Nanobody design against a bacterial acylphosphatase

A methionine projects from a helix of the target, a bacterial acylphosphatase, and the starting nanobody surrounds its flexible, oily side chain. The structures and outcomes here all come from computer prediction, and none has been measured.

Target: MREPIRRRYFAKGSVQGVGYRIFALRAAEMLSVKGWVRNLPDGRTVEVVGEADNHTLRAFEGQLRVGPDGALVQILERVDPDEDELLSGFEIRP

Starting nanobody: DVQLQESGGGLVQAGGSLRLSCAASGSISRFIAMGWWRQAPGKEREFVARIIDNESTKLADSVKGRFTISIDSAENTLALQMNRLKPEDTAVYYCFALTPSIYWGQGTQVTVSS

Folding the sequences together gives this model.
Amino acid sequence: MREPIRRRYFAKGSVQGVGYRIFALRAAEMLSVKGWVRNLPDGRTVEVVGEADNHTLRAFEGQLRVGPDGALVQILERVDPDEDELLSGFEIRP
Amino acid sequence: DVQLQESGGGLVQAGGSLRLSCAASGSISRFIAMGWWRQAPGKEREFVARIIDNESTKLADSVKGRFTISIDSAENTLALQMNRLKPEDTAVYYCFALTPSIYWGQGTQVTVSS
Repeated sequence: MREPIRRRYFAKGSVQGVGYRIFALRAAEMLSVKGWVRNLPDGRTVEVVGEADNHTLRAFEGQLRVGPDGALVQILERVDPDEDELLSGFEIRP
Repeated sequence: DVQLQESGGGLVQAGGSLRLSCAASGSISRFIAMGWWRQAPGKEREFVARIIDNESTKLADSVKGRFTISIDSAENTLALQMNRLKPEDTAVYYCFALTPSIYWGQGTQVTVSS
């Protein structure tokens, strides 16, 4: 049995105002990843939390590194998640 | 551009089996994932199954133990083996492929009679 794991990412670059959050939402839906995505106030970072098995998260990370056509993802930084709230789907957050 | 073509749908009695196939234009190895969604009359599309790298699979809870998803790289096709079919499985089944973009097939009707 593969246990789900939770990872947190910061996508940095030209990633806000270019459809990145919708792109992440669609990828998560097709891959069956739980979590959320939001813009950070700095204008150049998108925060993503994803929960799935390791193999699925690797595929999701691949999508996050590419982003939509209008984005330039310079860095995708993975960090430890800082909360353990129960996740039921994937959503865009304020 | 990606073109997907489903086949294998039809009418089957409850308890029976069907095997759906999805042929893709170009090499399947370029896709992040492939899979199936379905839509019953009057309902929204719902996830059925997807596969990553011909090994990592996820199935909806309603079909676990009854459906199996696989890729035949040599034939460049995706398959969905559906066993112990129930009337509740009646729907149009859509193949999808994920690159950064999402591509959908035209759908194939599966009808399970009591």

Numbering runs sequentially along each chain, without an antibody scheme. Initially, the binder's Trp37, Phe96, Leu98, Ile102 and Trp104 enclose that methionine, Met30, while its CDR2 loop faces the target's Leu31, His55 and Thr56. Every swap is in the binder, and each design is compared with the parent, the best so far.

1. How does Phe96Tyr + Leu98Thr + Pro100Ile + Ile102Leu in CDR3 fare? Result: It ranks far worse. The original residues touch the target's Met30 or Val66, but the variant has no reliable pose, and no single swap can be blamed.

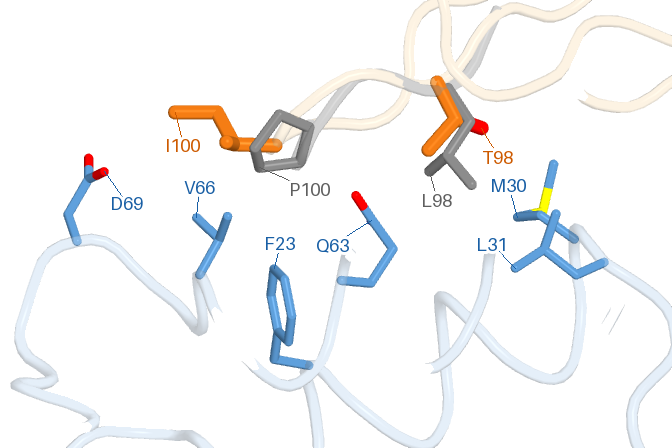
Pro100Ile and Leu98Thr overlaid on the parent's pose near target Met30 and Val66, with old side chains gray, new ones orange and target residues blue. Dashes in these pictures mark polar contacts in a single prediction; only those that persist from model to model count as bonds in the text.

2. What does Pro100Ile do alone? Result: It underperforms badly in silico. Proline rests against the target's Val66, whereas isoleucine yields no dependable pose. The proline ring may be holding this version of the loop in shape.

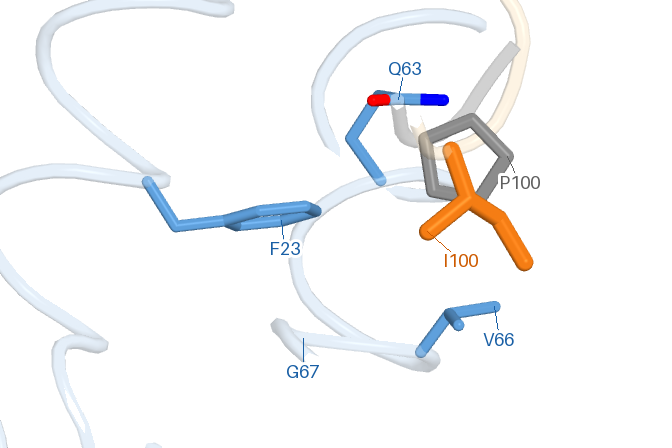
Pro100Ile near target Phe23 and Val66.

3. What about Ile102Val in CDR3? Result: The ranking is essentially unchanged, and the parent stays. Both side chains lie against the target's Arg26 and Met30, so isoleucine's extra carbon seems dispensable.

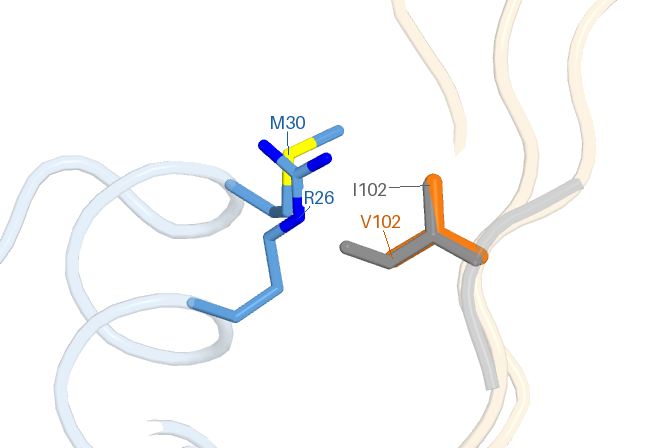
Ile102Val beside target Arg26 and Met30.

4. How does Thr99Asn + Pro100Ile compare? Result: It ranks better and becomes the parent. Ile100 covers the target's Phe23 as well as Val66, and a backbone hydrogen bond to target Gln63 moves from position 99 to 100. Binder Leu98 loses target Met30. Given design 2, Asn99 makes the difference, perhaps by letting the loop accommodate isoleucine, whose backbone NH proline lacks.

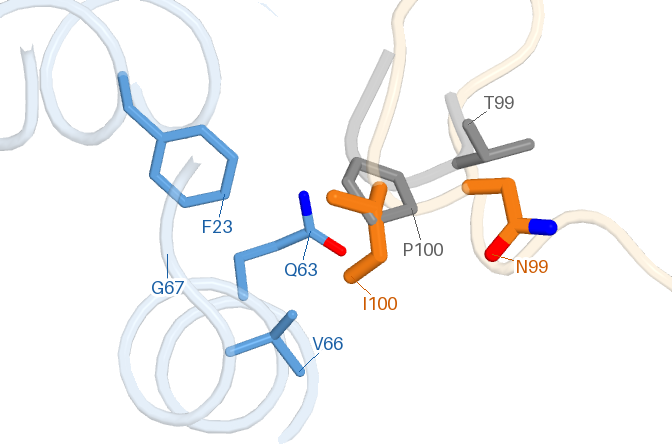
Thr99Asn and Pro100Ile near target Phe23, Gln63 and Val66.

5. Can leucine stand in at the base of CDR3, as Phe96Leu? Result: The swap is expected to hurt greatly. Phenylalanine presses on the target's Met30, and with leucine no convincing pose emerges. Aromatic rings pair well with methionine sulfur, which may be what is missing.

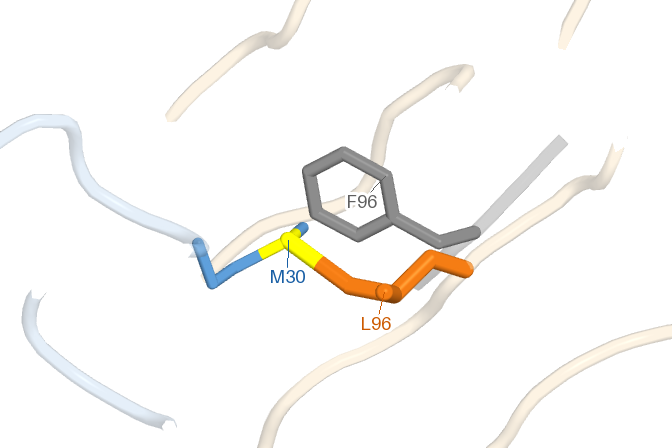
Phe96Leu beside target Met30.

6. What follows from Leu98Phe in CDR3? Result: This design outperforms the parent in silico and replaces it. Leucine touches the target's Leu31 and Gln63; the ring adds Ala27 and Met30, apparently filling the space between the helices more fully. Binder Asn99 gains a hydrogen bond to target Gln63, though binder Arg50 stops packing against target Leu31.

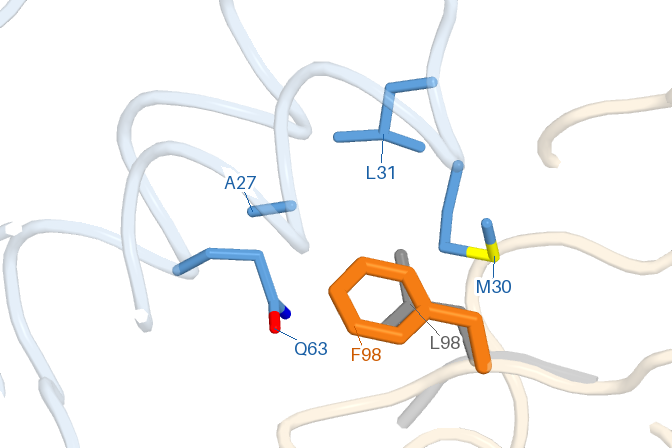
Leu98Phe among target Ala27, Met30, Leu31 and Gln63.

7. How does Lys58Leu + Ser101Arg + Ile102Val, spanning CDR2 and CDR3, perform? Result: It is superior by the score, and all three swaps are kept. Leu58 only grazes the target's Ser32, where lysine packed, Arg101 finds no stable partner, and Val102 retains isoleucine's contacts. These contacts do not explain the gain.

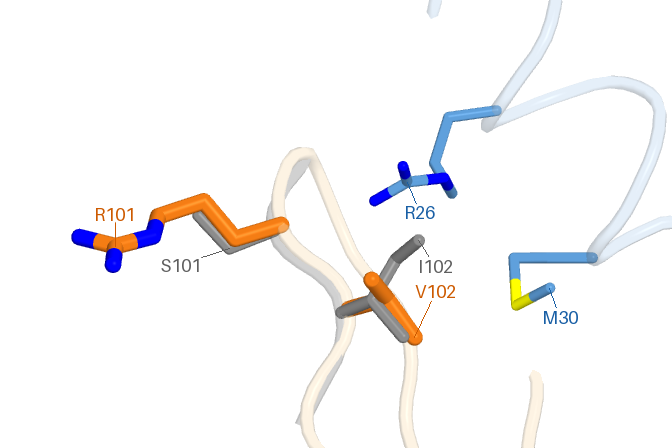
Ile102Val and Ser101Arg, with target Arg26 and Met30.

8. What happens with Asp53Arg + Asn99Gly + Ile100Leu + Val102Phe? Result: It ranks much worse. In the parent, binder Asp53 and Asn99 hydrogen-bond to the target's His55 and Gln63, respectively. The variant cannot be placed reliably, so the cause remains open.

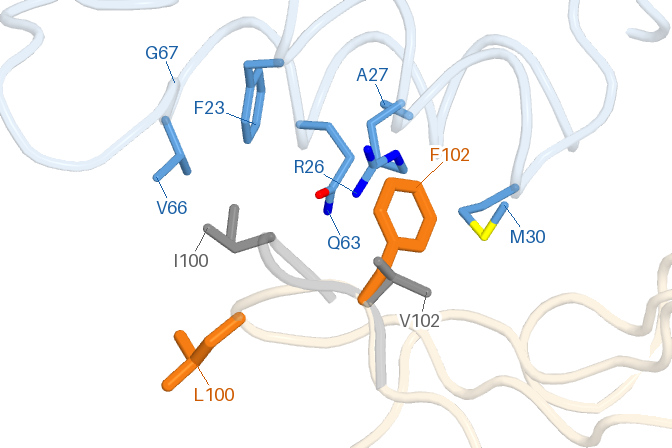
Val102Phe and Ile100Leu overlaid on the parent's pose near target Phe23, Arg26 and Met30.

9. Where does Phe98Met + Asn99Thr land? Result: Far below the parent by the score. Methionine reaches the same target residues as the ring. Thr99 bonds to target Gln63 through the backbone, while binder Ile100 loses its own such bond and binder Ile32 leaves target Leu31. Thr99 beside Ile100 echoes design 2, although methionine may share the blame.

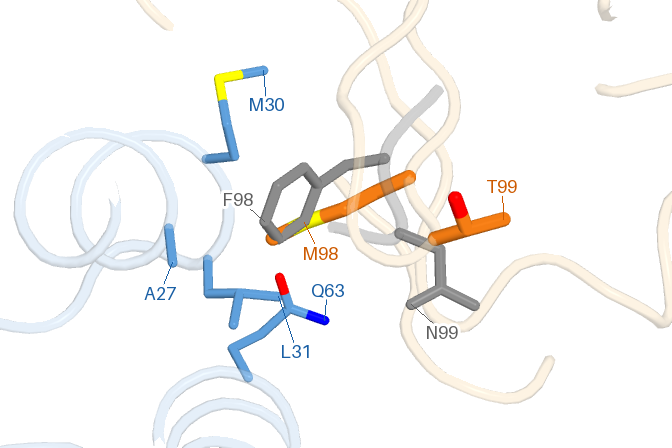
Phe98Met and Asn99Thr near target Met30, Leu31 and Gln63.

10. How does Arg50His + Ile52Gln + Ser56Gln in CDR2 do? Result: It underperforms in silico. Arg50's hydrogen bonds to the target's Leu31 backbone and Thr56 give way to one from histidine to the Met30 backbone. Gln52 bonds to target Thr56 but abandons isoleucine's packing, and Gln56 turns from target His55 to target Arg2 and Asp53. The new polar contacts seemingly cannot repay the losses.

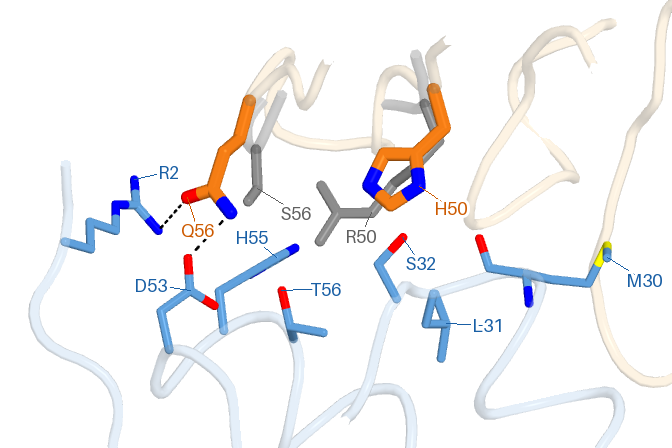
Ser56Gln and Arg50His near target Arg2, Met30, Leu31 and Asp53.

11. What of Ala33Glu + Arg50Trp + Ser56Asn + Phe96Tyr, across all three CDRs? Result: The set is expected to hurt substantially. No trustworthy pose remains. Placing a charge at position 33, near the target's oily Leu31, and removing binder Arg50's hydrogen bonds are both plausible causes.

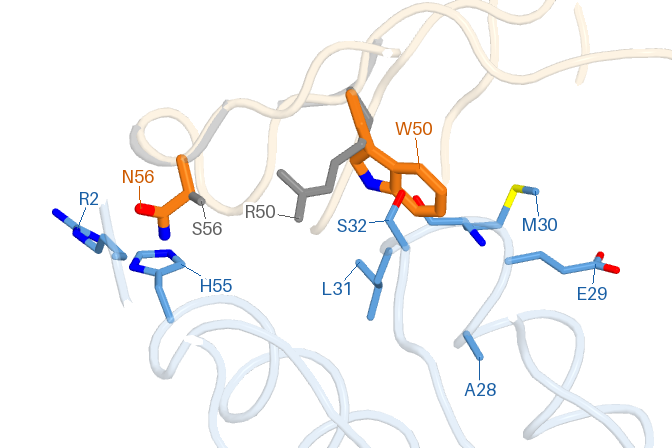
Arg50Trp and Ser56Asn overlaid on the parent's pose near target Leu31, Ser32 and His55.

12. Does Ile52Tyr suit CDR2? Result: It ranks far worse. Isoleucine nestles among the target's Leu31, His55 and Thr56, while tyrosine leaves the pose uncertain. The long ring is probably too bulky here.

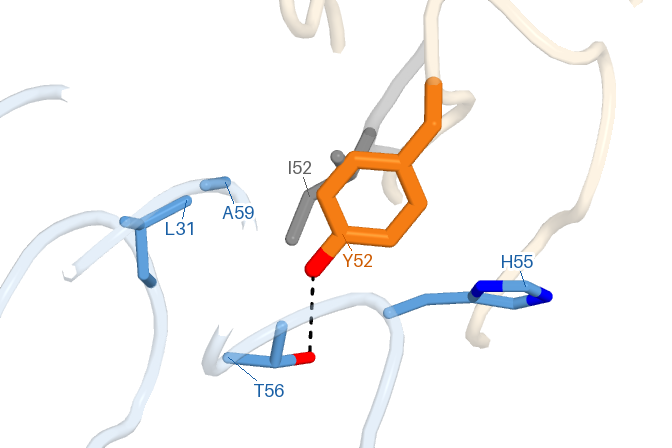
Ile52Tyr near target Leu31, His55 and Thr56.

13. How does Ile52Val + Glu55Leu + Phe98Trp compare? Result: It is markedly inferior by the score. Binder Ile52 and Phe98 both cover the target's Leu31, and Glu55 merely brushes target His55. Resizing both packing residues may spoil the fit, but without a credible pose this is conjecture.

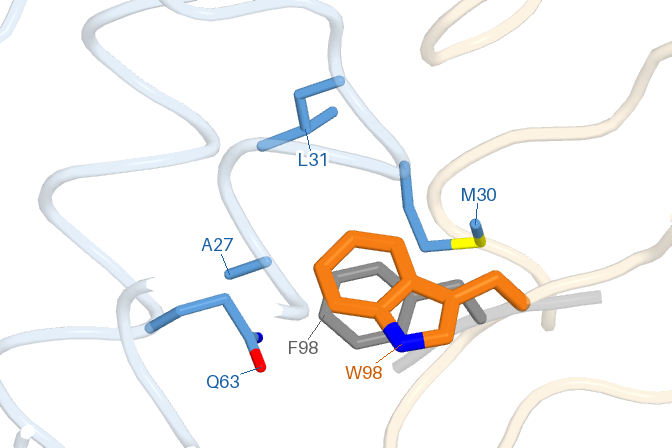
Phe98Trp near target Ala27, Met30 and Leu31.

14. What does Phe98Leu do in the current parent? Result: It underperforms by a wide margin in silico. Leucine keeps the target's Leu31 and Gln63 but misses Ala27 and Met30, and binder Asn99 loses its hydrogen bond. This mirrors design 6 and supports a ring here.

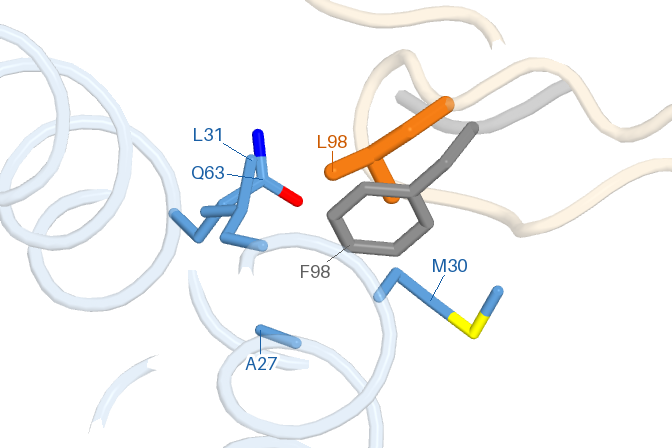
Phe98Leu among target Ala27, Met30, Leu31 and Gln63.

15. And Arg50Tyr + Asp53Asn + Phe96Ile? Result: This design ranks much worse. The swaps alter the binder's hydrogen-bonding partners for target Leu31, Thr56 and His55, and remove a ring from target Met30. With no reliable pose, their effects cannot be separated.

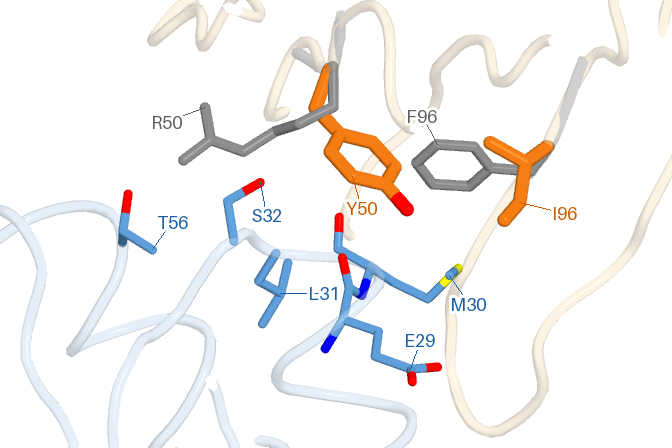
Arg50Tyr and Phe96Ile overlaid on the parent's pose near target Met30, Leu31 and Thr56.

16. How does Phe96Ile fare alone? Result: It is expected to hurt. Isoleucine scarcely reaches the target's Met30, and binder Trp104 loses that contact too. As with leucine, a smaller aliphatic side chain seems a poor substitute for the ring.

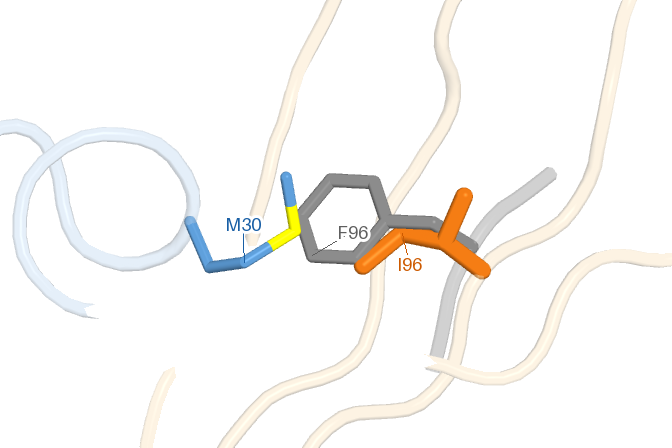
Phe96Ile beside target Met30.

17. What comes of Ile52Met + Ser56Lys + Asn99Asp + Ile100Val? Result: It is far inferior by the score. Met52 preserves isoleucine's contacts. Lys56 forms a salt bridge with the target's Asp53 but approaches its like-charged Arg2. Asp99 bonds to target Gln63 through the backbone, Val100 loses target Val66 and Gln63, and binder Arg50 releases target Thr56. These costs may together outweigh the salt bridge.

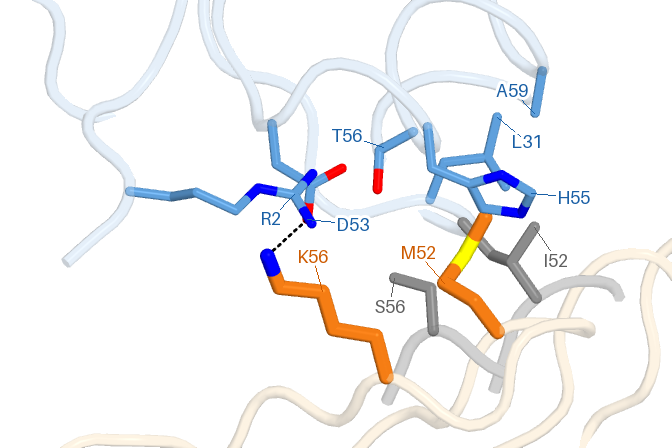
Ile52Met and Ser56Lys near target Arg2, Asp53 and His55.

18. How does Ile32Val + Asn54Leu + Ser56His + Ile100Leu, across all three CDRs, perform? Result: It ranks better and is kept. Val32 in CDR1 eases away from the target's Leu31 and Gln63, and Leu54 makes no lasting contact. His56 packs against target His55 as serine did, and Leu100 retains isoleucine's contacts. Nothing here clearly explains the gain.

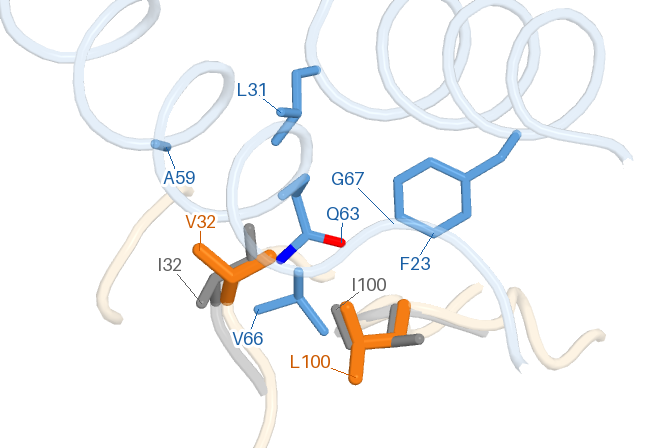
Ile100Leu and Ile32Val near target Phe23, Leu31, Gln63 and Val66.

Design 18 is the overall best and ranks far better than the start, with a confidently predicted interface. It carries Ile32Val + Asn54Leu + Ser56His + Lys58Leu + Leu98Phe + Thr99Asn + Pro100Leu + Ser101Arg + Ile102Val.

Final nanobody: DVQLQESGGGLVQAGGSLRLSCAASGSISRFVAMGWWRQAPGKEREFVARIIDLEHTLLADSVKGRFTISIDSAENTLALQMNRLKPEDTAVYYCFAFNLRVYWGQGTQVTVSS

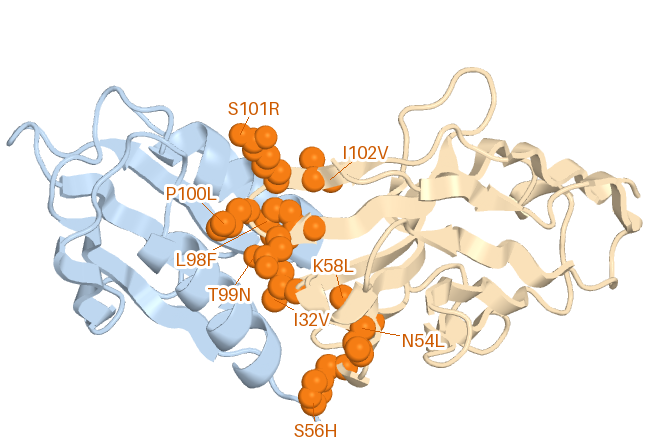
The final complex, with the target pale blue, the binder pale orange and side chains that differ from the start as orange spheres.

The predictions favor an aromatic enclosure for the target's Met30, built from binder Trp37, Phe96, Phe98 and Trp104, with valine or isoleucine at 102. They favor isoleucine or leucine at binder position 100 against target Phe23 and Val66, accompanied by Asn99, with both hydrogen-bonding to target Gln63.

In CDR2, the best design keeps the compact, hydrophobic Ile52 against target Leu31, with Arg50 and Asp53 supplying hydrogen bonds, though these two are never swapped alone. Binder Arg101 forms a modelled salt bridge with target Asp69, whose value is untested.

The predictions argue against leucine or isoleucine at binder position 96, leucine at 98, tyrosine at 52, and Thr99 beside Ile100.